Mutating a minibinder against an Alkalicoccobacillus VOC family protein

The target is a VOC family protein from Alkalicoccobacillus.

Target sequence: MTIDWQKSGTHIGIAVHSIHNAKNFYMKKLGLTWIKEEVVLNQGVKIAFLKAGPIVIELIEPLRKDHTVSKFLHTNGEGIHHLALGVSNLKETMNNLVREGVSFVSNQVDVGADQAQIAFITPRQSHGVLLELCQKPSLEE

Starting minibinder sequence: SVNMEGLTPRERREELEVQRLHAEAVAATEGIDDEDEAYDVAFEILERHGPPEEVAQAFLNRFMRYLNERRDEREAEEEAAQ

Predicted structure:
């Protein structure tokens, strides 16, 4: 009935051409804390994790030219790609939201960074924002 | 290099597979400065060998670190030659 929103998994995804080149602005000039860098096989991307206080930012660099992030960059340039909202139970949350008339880009759960389970809501319903639901492995926070 | 101590036989076999994939990727990308092209080669290696997802994921992260280090060394050399 009530969705259990989590801080864990909540982040802003920013599409960039090069994480290496972007580091100068985010780390050096803004002073954000760099946490780690990870390749995500299923998404064909490299992701750098940064933290600005309570906010997690993922810089997303495509490694495959035929993936959605690469197409996003070609069409829109660099910028906010998605907003991710953490949930405790992705499958249950998706089922509940489908009953409420929410449409997902795919009805299948996918794998994101940190072995998270992810699913995307179509931006048509969210005012042009690509919303990700993100379930990190069960850790108490 | 990864410490093999304490790994189960399966984990040890998987780590050796990661090491073999990594060595192949390093050799195949010698002389390729374009990282987009280098990652294309790495993905082609994965398609050819078809390893389990956990092995493929570990390989790609290790190869990413290799490419980052290679780029950093090149940039340091260019800076010193300036």
């Amino acid at each position: 009935m009530t969705i259990d929103w989590q801080k864990s998994g909540t982040h802003i995804g920013i599409a960039v051409h090069s994480i290496h080149n972007a580091k100068n602005f985010y780390m050096k000039k803004l002073g954000l804390t760099w946490i780690k860098e990870e390749v995500v096989l299923n998404q064909g991307v490299k992701i750098a994790f940064l933290k600005a206080g309570p906010i997690v930012i993922e810089l997303i660099e495509p490694l495959r030219k035929d993936h959605t992030v690469s197409k996003f960059l070609h069409t829109n340039g660099e910028g906010i790609h998605h907003l991710a909202l953490g949930v405790s139970n992705l499958k249950e949350t998706m089922n509940n939201l489908v009953r409420e008339g929410v449409s997902f880009v795919s009805n299948q759960v996918d794998v994101g960074a940190d072995q998270a389970q992810i699913a995307f809501i179509t931006p048509r319903q969210s005012h042009g924002v690509l919303l990700e639901l993100c379930q990190k492995p069960s850790l108490e926070e | 290099s990864v410490n093999m101590e304490g790994l189960t036989p399966r984990e040890r076999r998987e780590e050796l597979e990661v090491q073999r994939l990594h060595a192949e990727a390093v050799a195949a990308t010698e002389g390729i400065d374009d990282e987009d092209e280098a990652y294309d080669v790495a993905f082609e290696i994965l398609e050819r060998h078809g390893p389990p997802e956990e092995v493929a994921q570990a390989f790609l992260n290790r190869f990413m670190r290799y490419l980052n280090e290679r780029r950093d060394e090149r940039e340091a050399e260019e800076e010193a030659a300036q």

All structures and binding effects here are model predictions, so experiments might show something different.

The first step combines Y39F in the binder's second helix with N61H and E75S in its third, and ranks far worse than the starting design. At the start, binder Y39 rests on target L63, binder N61 hydrogen-bonds to the backbone of target V39, and binder E75 hydrogen-bonds to target H20. The variant cannot be placed reliably on the target. Histidine may not match the geometry of the asparagine amide, and serine may be too short to reach H20, but the effects cannot be separated. The starting design remains the parent, the design on which new mutations are made.

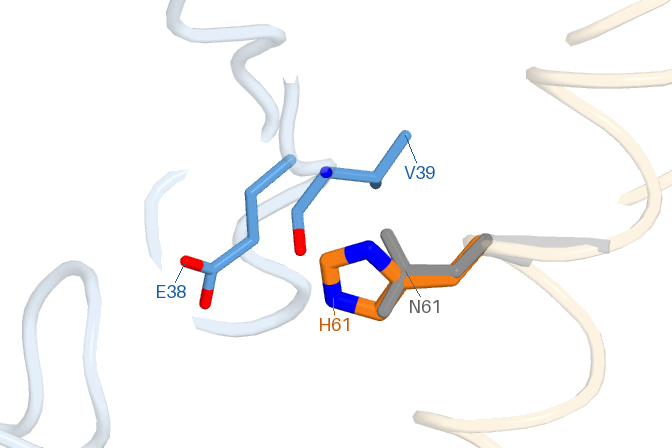
N61H near target E38 and V39, with the variant laid onto the parent's pose, the old side chain in gray, the new one in orange and target residues in blue. Each close-up shows one of several predicted models, with close polar atoms joined by dashes; some don't hold up in repeat predictions, and the text doesn't count them.

R20A, in the binder's first helix, leaves computed binding about the same. Neither arginine nor alanine keeps a contact with the target here, which probably explains why the charge is dispensable. The mutation is not kept.

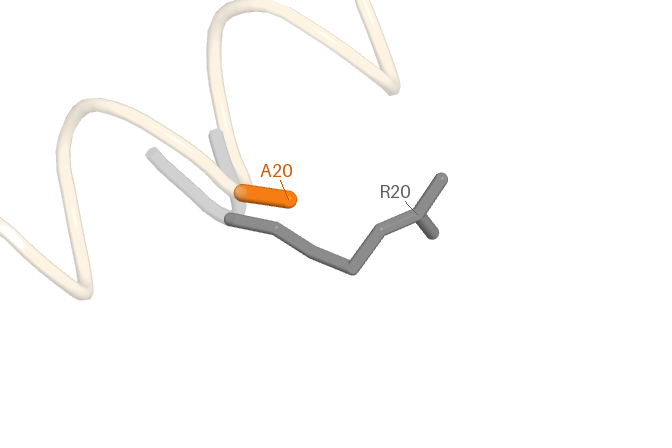
R20A on the binder, with no target residue near enough to draw.

With D40M in the second helix, the design again ranks level with the parent. Binder D40 only grazes target L63, and methionine, though a natural partner for leucine, finds no lasting contact. The parent keeps D40.

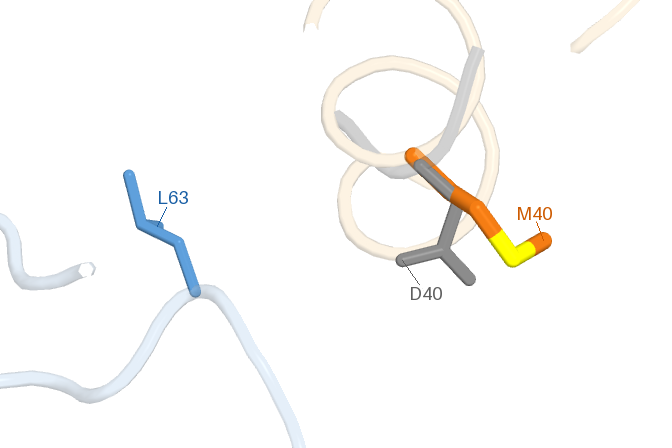
D40M beside target L63.

E47D, also in the second helix, is predicted to boost binding. It keeps the negative charge and shortens the side chain by one carbon. Both versions only brush target R64, so the contacts do not explain the gain. The D47 variant becomes the parent.

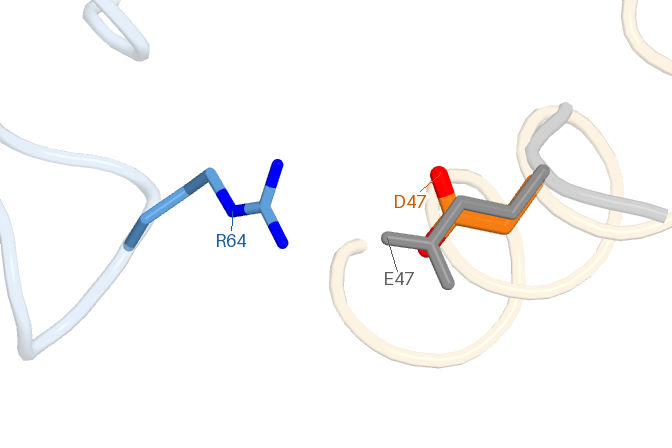
E47D beside target R64.

The next step pairs Q57N with L60M in the third helix, and predicted affinity rises. Binder Q57 hydrogen-bonds to the backbone of target V39 and L41, whereas the shorter N57 lies against L41. Binder M60 covers target V39 and L41, as the leucine does. Elsewhere, binder L46 now meets target L41 and binder N61 settles against target V39, while binder E53 loses its hydrogen bond to target N42. Closer packing around these hydrophobic target residues may outweigh the lost bonds, though neither mutation can be credited alone. Both are carried forward.

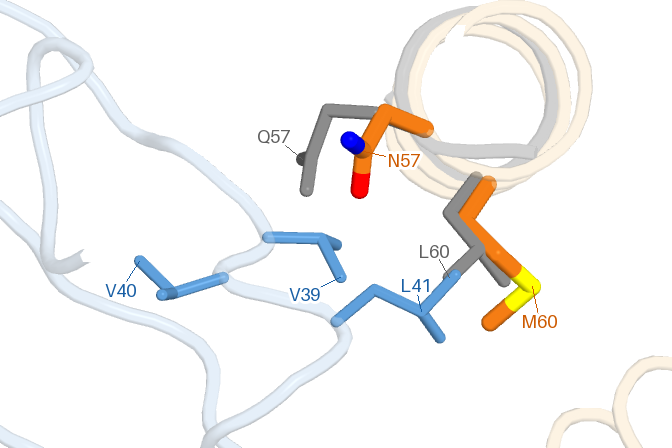
Q57N and L60M with target V39, V40 and L41.

Y39R and F43L in the second helix, together with R71Y in the third, send computed binding sharply down. Binder R39 stays on target L63 and adds a salt bridge to target E61, and binder D47 forms another with target R64. However, binder L43 lacks the phenylalanine's contact with target L41, binder Y71 touches target H20 without the arginine's hydrogen bond, and binder M64 comes away from target E37 and E38. Exposed salt bridges compete with water, and here they apparently cannot repay those losses. The parent is unchanged.

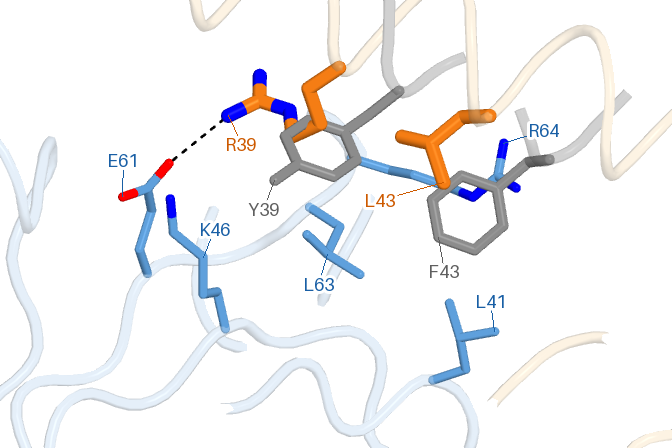
Y39R and F43L among target L41, K46, E61, L63 and R64.

Combining F43L with the third-helix mutations M64R and E75L is expected to hurt greatly. In the parent, F43 spans target L41, L63 and R64, binder M64 lies across target E37, E38, V39 and K46, and binder E75 bonds to target H20. No dependable pose emerges for the variant. Arginine might seem suited to the target's glutamates, but it would also put a charge beside V39 and K46, and a leucine side chain cannot hydrogen-bond to H20. Any of the three mutations could contribute, and all are dropped.

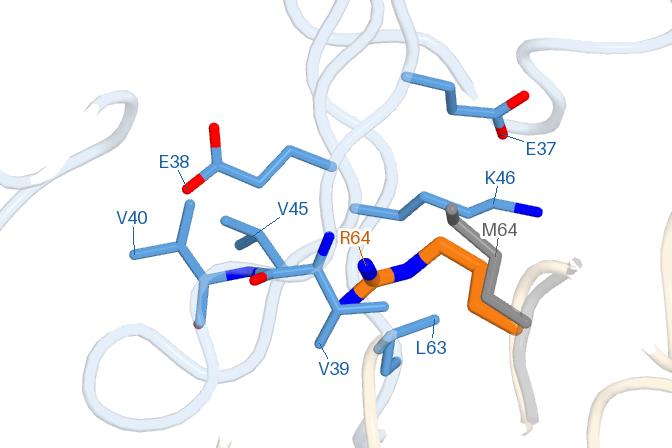
M64R laid onto the parent's pose, near target E37, E38, V39 and K46.

D36H in the second helix, with E53D and A56G in the third, ranks better. Binder D36 sits near the like charge of target E61, whereas H36 hydrogen-bonds to it. Binder D53 lightly touches target L41, where E53 has no steady partner, and binder position 56 remains at the fringe of L41. Binder D47 gains a salt bridge to target R64, while binder M60 loses touch with target L41. Trading repulsion for a hydrogen bond is a plausible source of the gain, although H36 is not tested alone. This variant is the new parent.

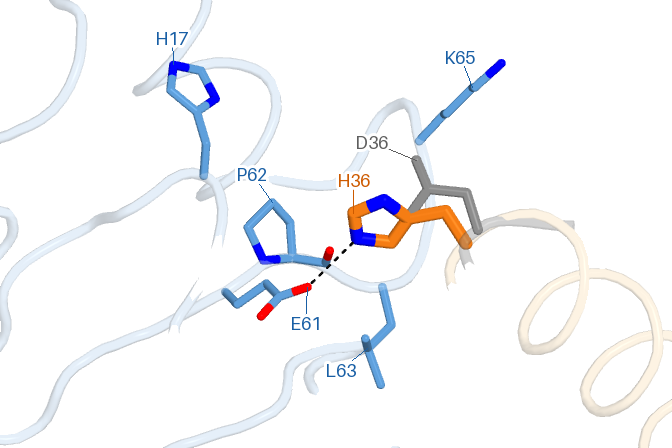
D36H with target H17, E61, P62, L63 and K65.

Next come A28L in the first helix, E30A in the following loop and E35D in the second helix, and predicted affinity falls. Binder positions 28 and 30 make no steady target contact before or after. Shortening binder E35 removes a faint contact with target K46, and binder R71 is no longer near the like charge of target K23. These small changes do not clearly account for the decline. The parent stays.

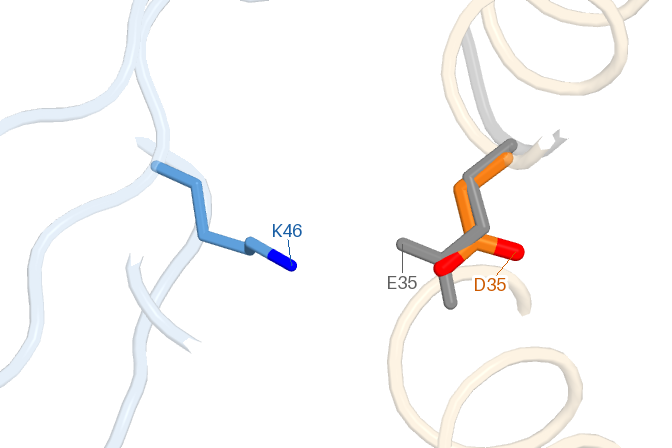
E35D beside target K46.

N57L, N61Y and N68K, all in the third helix, are predicted to diminish binding severely. In the parent, N57 touches target L41, N61 bonds to the backbone of target V39, and N68 bonds to target E37. The variant has no trustworthy placement, so its contacts are unknown. A bulky tyrosine may not fit where a small amide meets the target strand, and lysine may be too long for its site despite complementing the charge of E37. None of these mutations is kept.

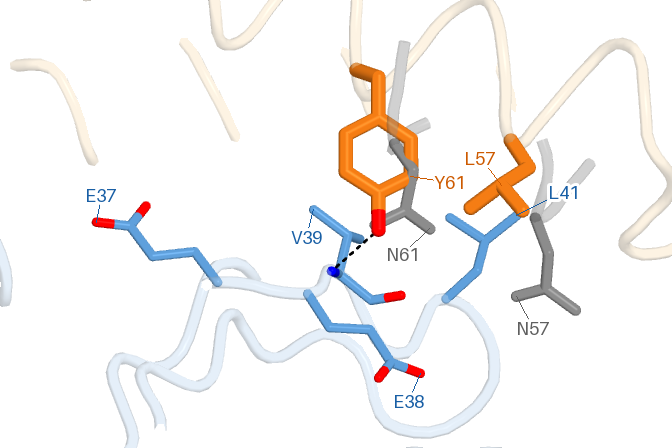
N57L and N61Y with target E37, E38, V39 and L41.

E73A makes little difference to predicted affinity. Although it lies in the binder's third helix, which supplies much of the interface, neither side chain engages the target. The parent retains E73.

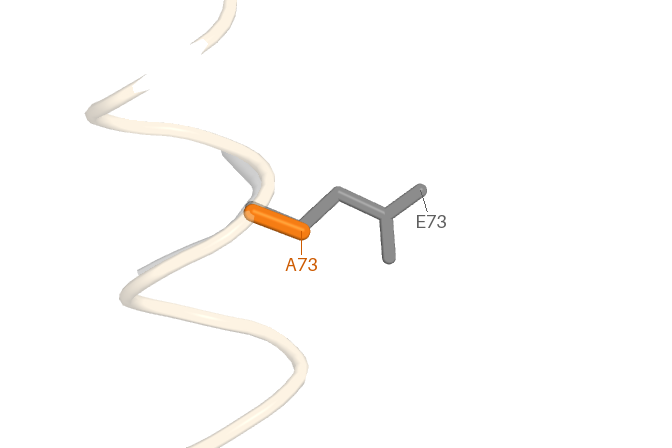
E73A on the binder, with no target residue within drawing range.

A step with L46F in the second helix and N57D and M64V in the third ranks far worse. Binder L46 rests on target L41, but F46 merely skims target R64. Binder D57 still meets L41, while binder V64 reaches target V39 and gives up E37, E38 and K46. The binder shifts, losing the hydrogen bonds from H36 to target E61 and from N61 to the target backbone, along with M60's contact with V39. Enlarging one hydrophobic residue while shrinking another may spoil the fit, and the new charge beside L41 may add to the cost. The variant is discarded.

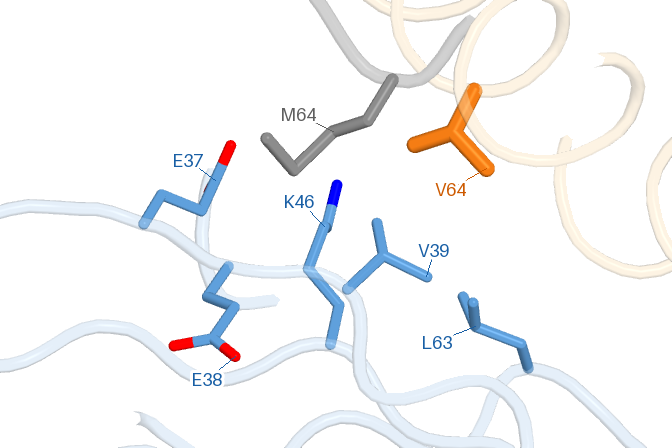
M64V among target E37, E38, V39, K46 and L63.

Computed binding holds steady with P52S, in the loop before the binder's third helix. Serine allows more backbone freedom than proline, but neither residue has a stable contact with the target. The parent is left as it is.

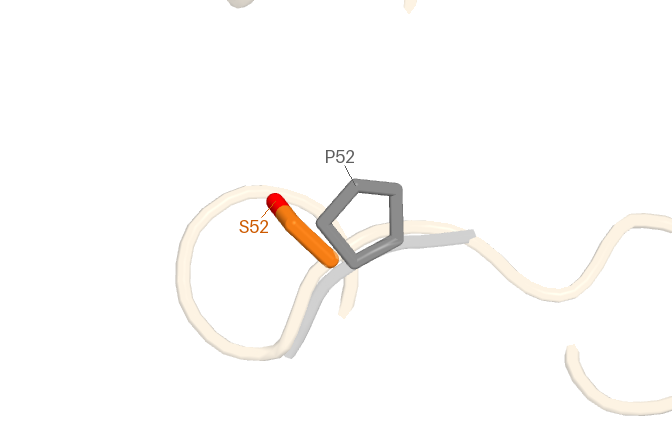
P52S on the binder, with no target residue close enough to show.

N68G and R71Q, in the third helix, make predicted affinity fall steeply. The parent uses N68 to hydrogen-bond to target E37, and R71 to bond to and lean on target H20. Glutamine would relieve the arginine's repulsion from target K23 and K46, yet the variant finds no convincing pose. The hydrogen bonds may matter more than that repulsion, and glycine may also loosen the helix. Neither mutation goes forward.

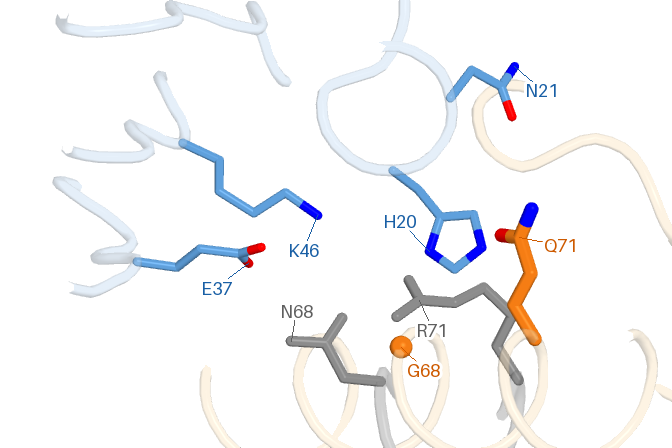
N68G and R71Q with target H20, N21, E37 and K46.

E30A on its own ranks about the same as the parent and is not adopted. This binder loop position holds no target contact in either form. The result suggests that the earlier decline with A28L, E30A and E35D comes from one of the other two mutations or from the combination.

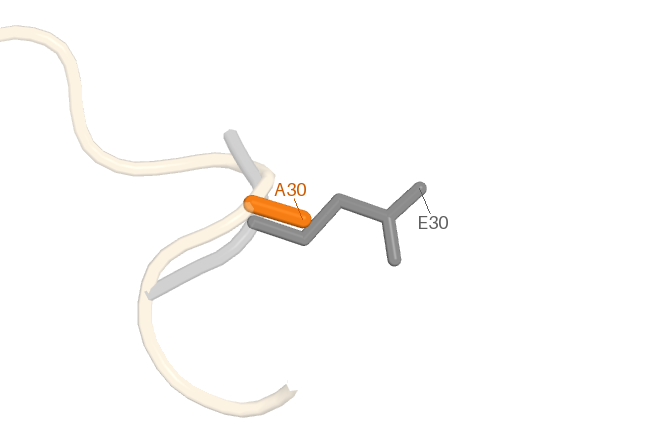
E30A on the binder, with no target residue nearby to draw.

R12K in the first helix and M60L in the third are expected neither to help nor to hurt. Binder position 12 has no steady target partner. Leucine at binder position 60 keeps target V39 and regains target L41, but binder F43 loses L41, so the packing appears to be redistributed with no net benefit. The parent stands.

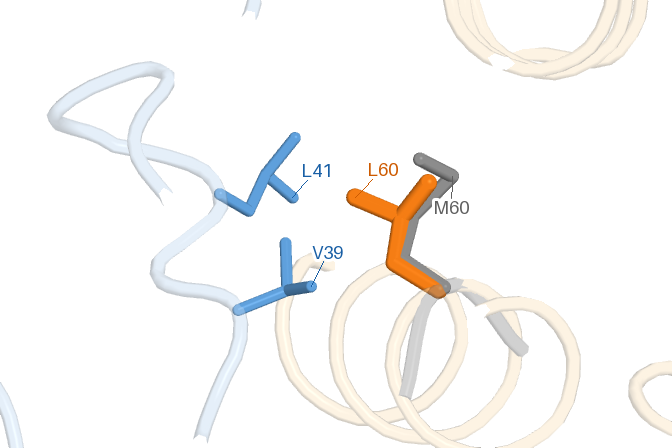
M60L beside target V39 and L41.

Pairing M60L with N3P, in the binder's N-terminal loop, also leaves predicted affinity essentially unchanged. Position 3 does not engage the target either way. Binder L60 again reaches target V39 and L41, while binder F43 and L46 both let go of L41. Leucine and methionine seem about equally suitable here, and the parent is retained.

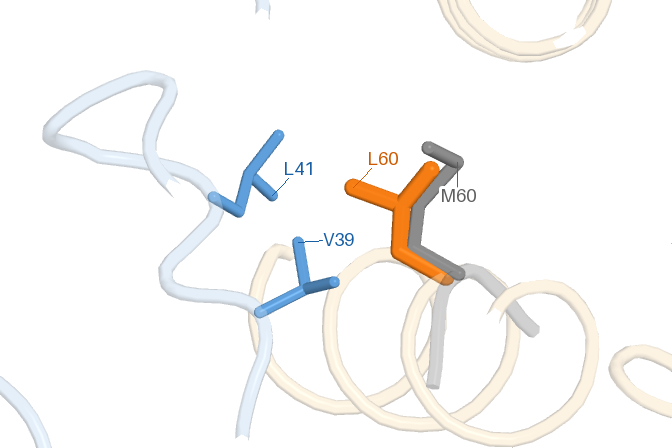
M60L, from the variant with N3P, beside target V39 and L41.

When M60L comes with A58G, also in the third helix, computed binding goes far down. In the parent, A58 has no steady target contact and M60 rests on target V39, while the variant cannot be positioned with confidence. Since M60L is tolerated in the two preceding steps, suspicion falls on A58G, alone or in combination. Glycine could destabilize the helix between binder N57 and N61, although the parent's G56 shows that it is not ruled out everywhere. Both mutations are left behind.

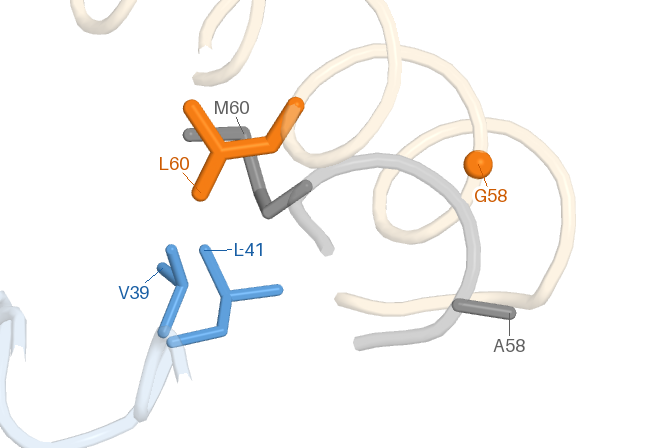
A58G and M60L with target V39 and L41.

The best design overall carries D36H, E47D, E53D, A56G, Q57N and L60M. It ranks far better than the starting design, and its interface is predicted with confidence.

Final sequence: SVNMEGLTPRERREELEVQRLHAEAVAATEGIDDEHEAYDVAFEILDRHGPPDEVGNAFMNRFMRYLNERRDEREAEEEAAQ

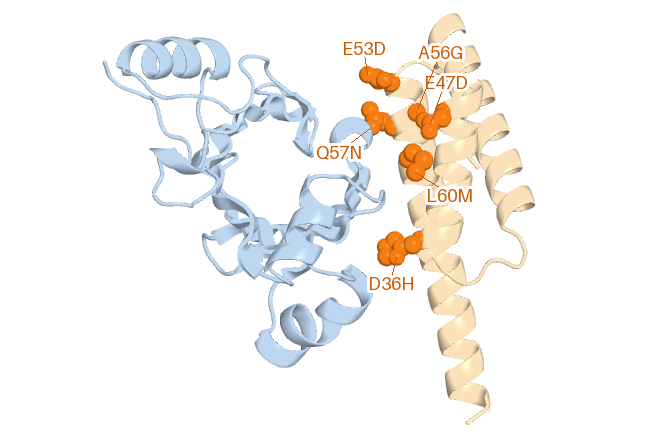
The whole final complex, with the target in pale blue, the binder in pale orange and side chains that differ from the start as orange spheres.

The predictions favor a binder whose second and third helices cover target V39, L41 and L63 with well-fitted, mostly hydrophobic side chains. Binder Y39 and F43 supply aromatic rings against target L63, with F43 also reaching target L41 and R64. Binder L46 and the compact N57 meet target L41, and either methionine or leucine at binder position 60 covers target V39. The long, uncharged binder M64 stretches across target E37, E38, V39 and K46.

Around this core, the predictions favor matched polar partners: binder H36 for target E61, binder D47 for target R64, the small amides of binder N61 and N68 for the target's V39 backbone and E37, and binder R71 and E75 for target H20. Most of these preferences are inferred from grouped mutations, so the share of each position is uncertain.

The modelled results argue against placing an acidic residue beside target E61, shrinking binder F43, shortening or charging binder M64, and giving up the hydrogen bonds of binder N61, N68, R71 and E75. They also caution against gaining salt bridges at the expense of packing, and against glycine at binder position 58, where the helix may need support even without a direct target contact.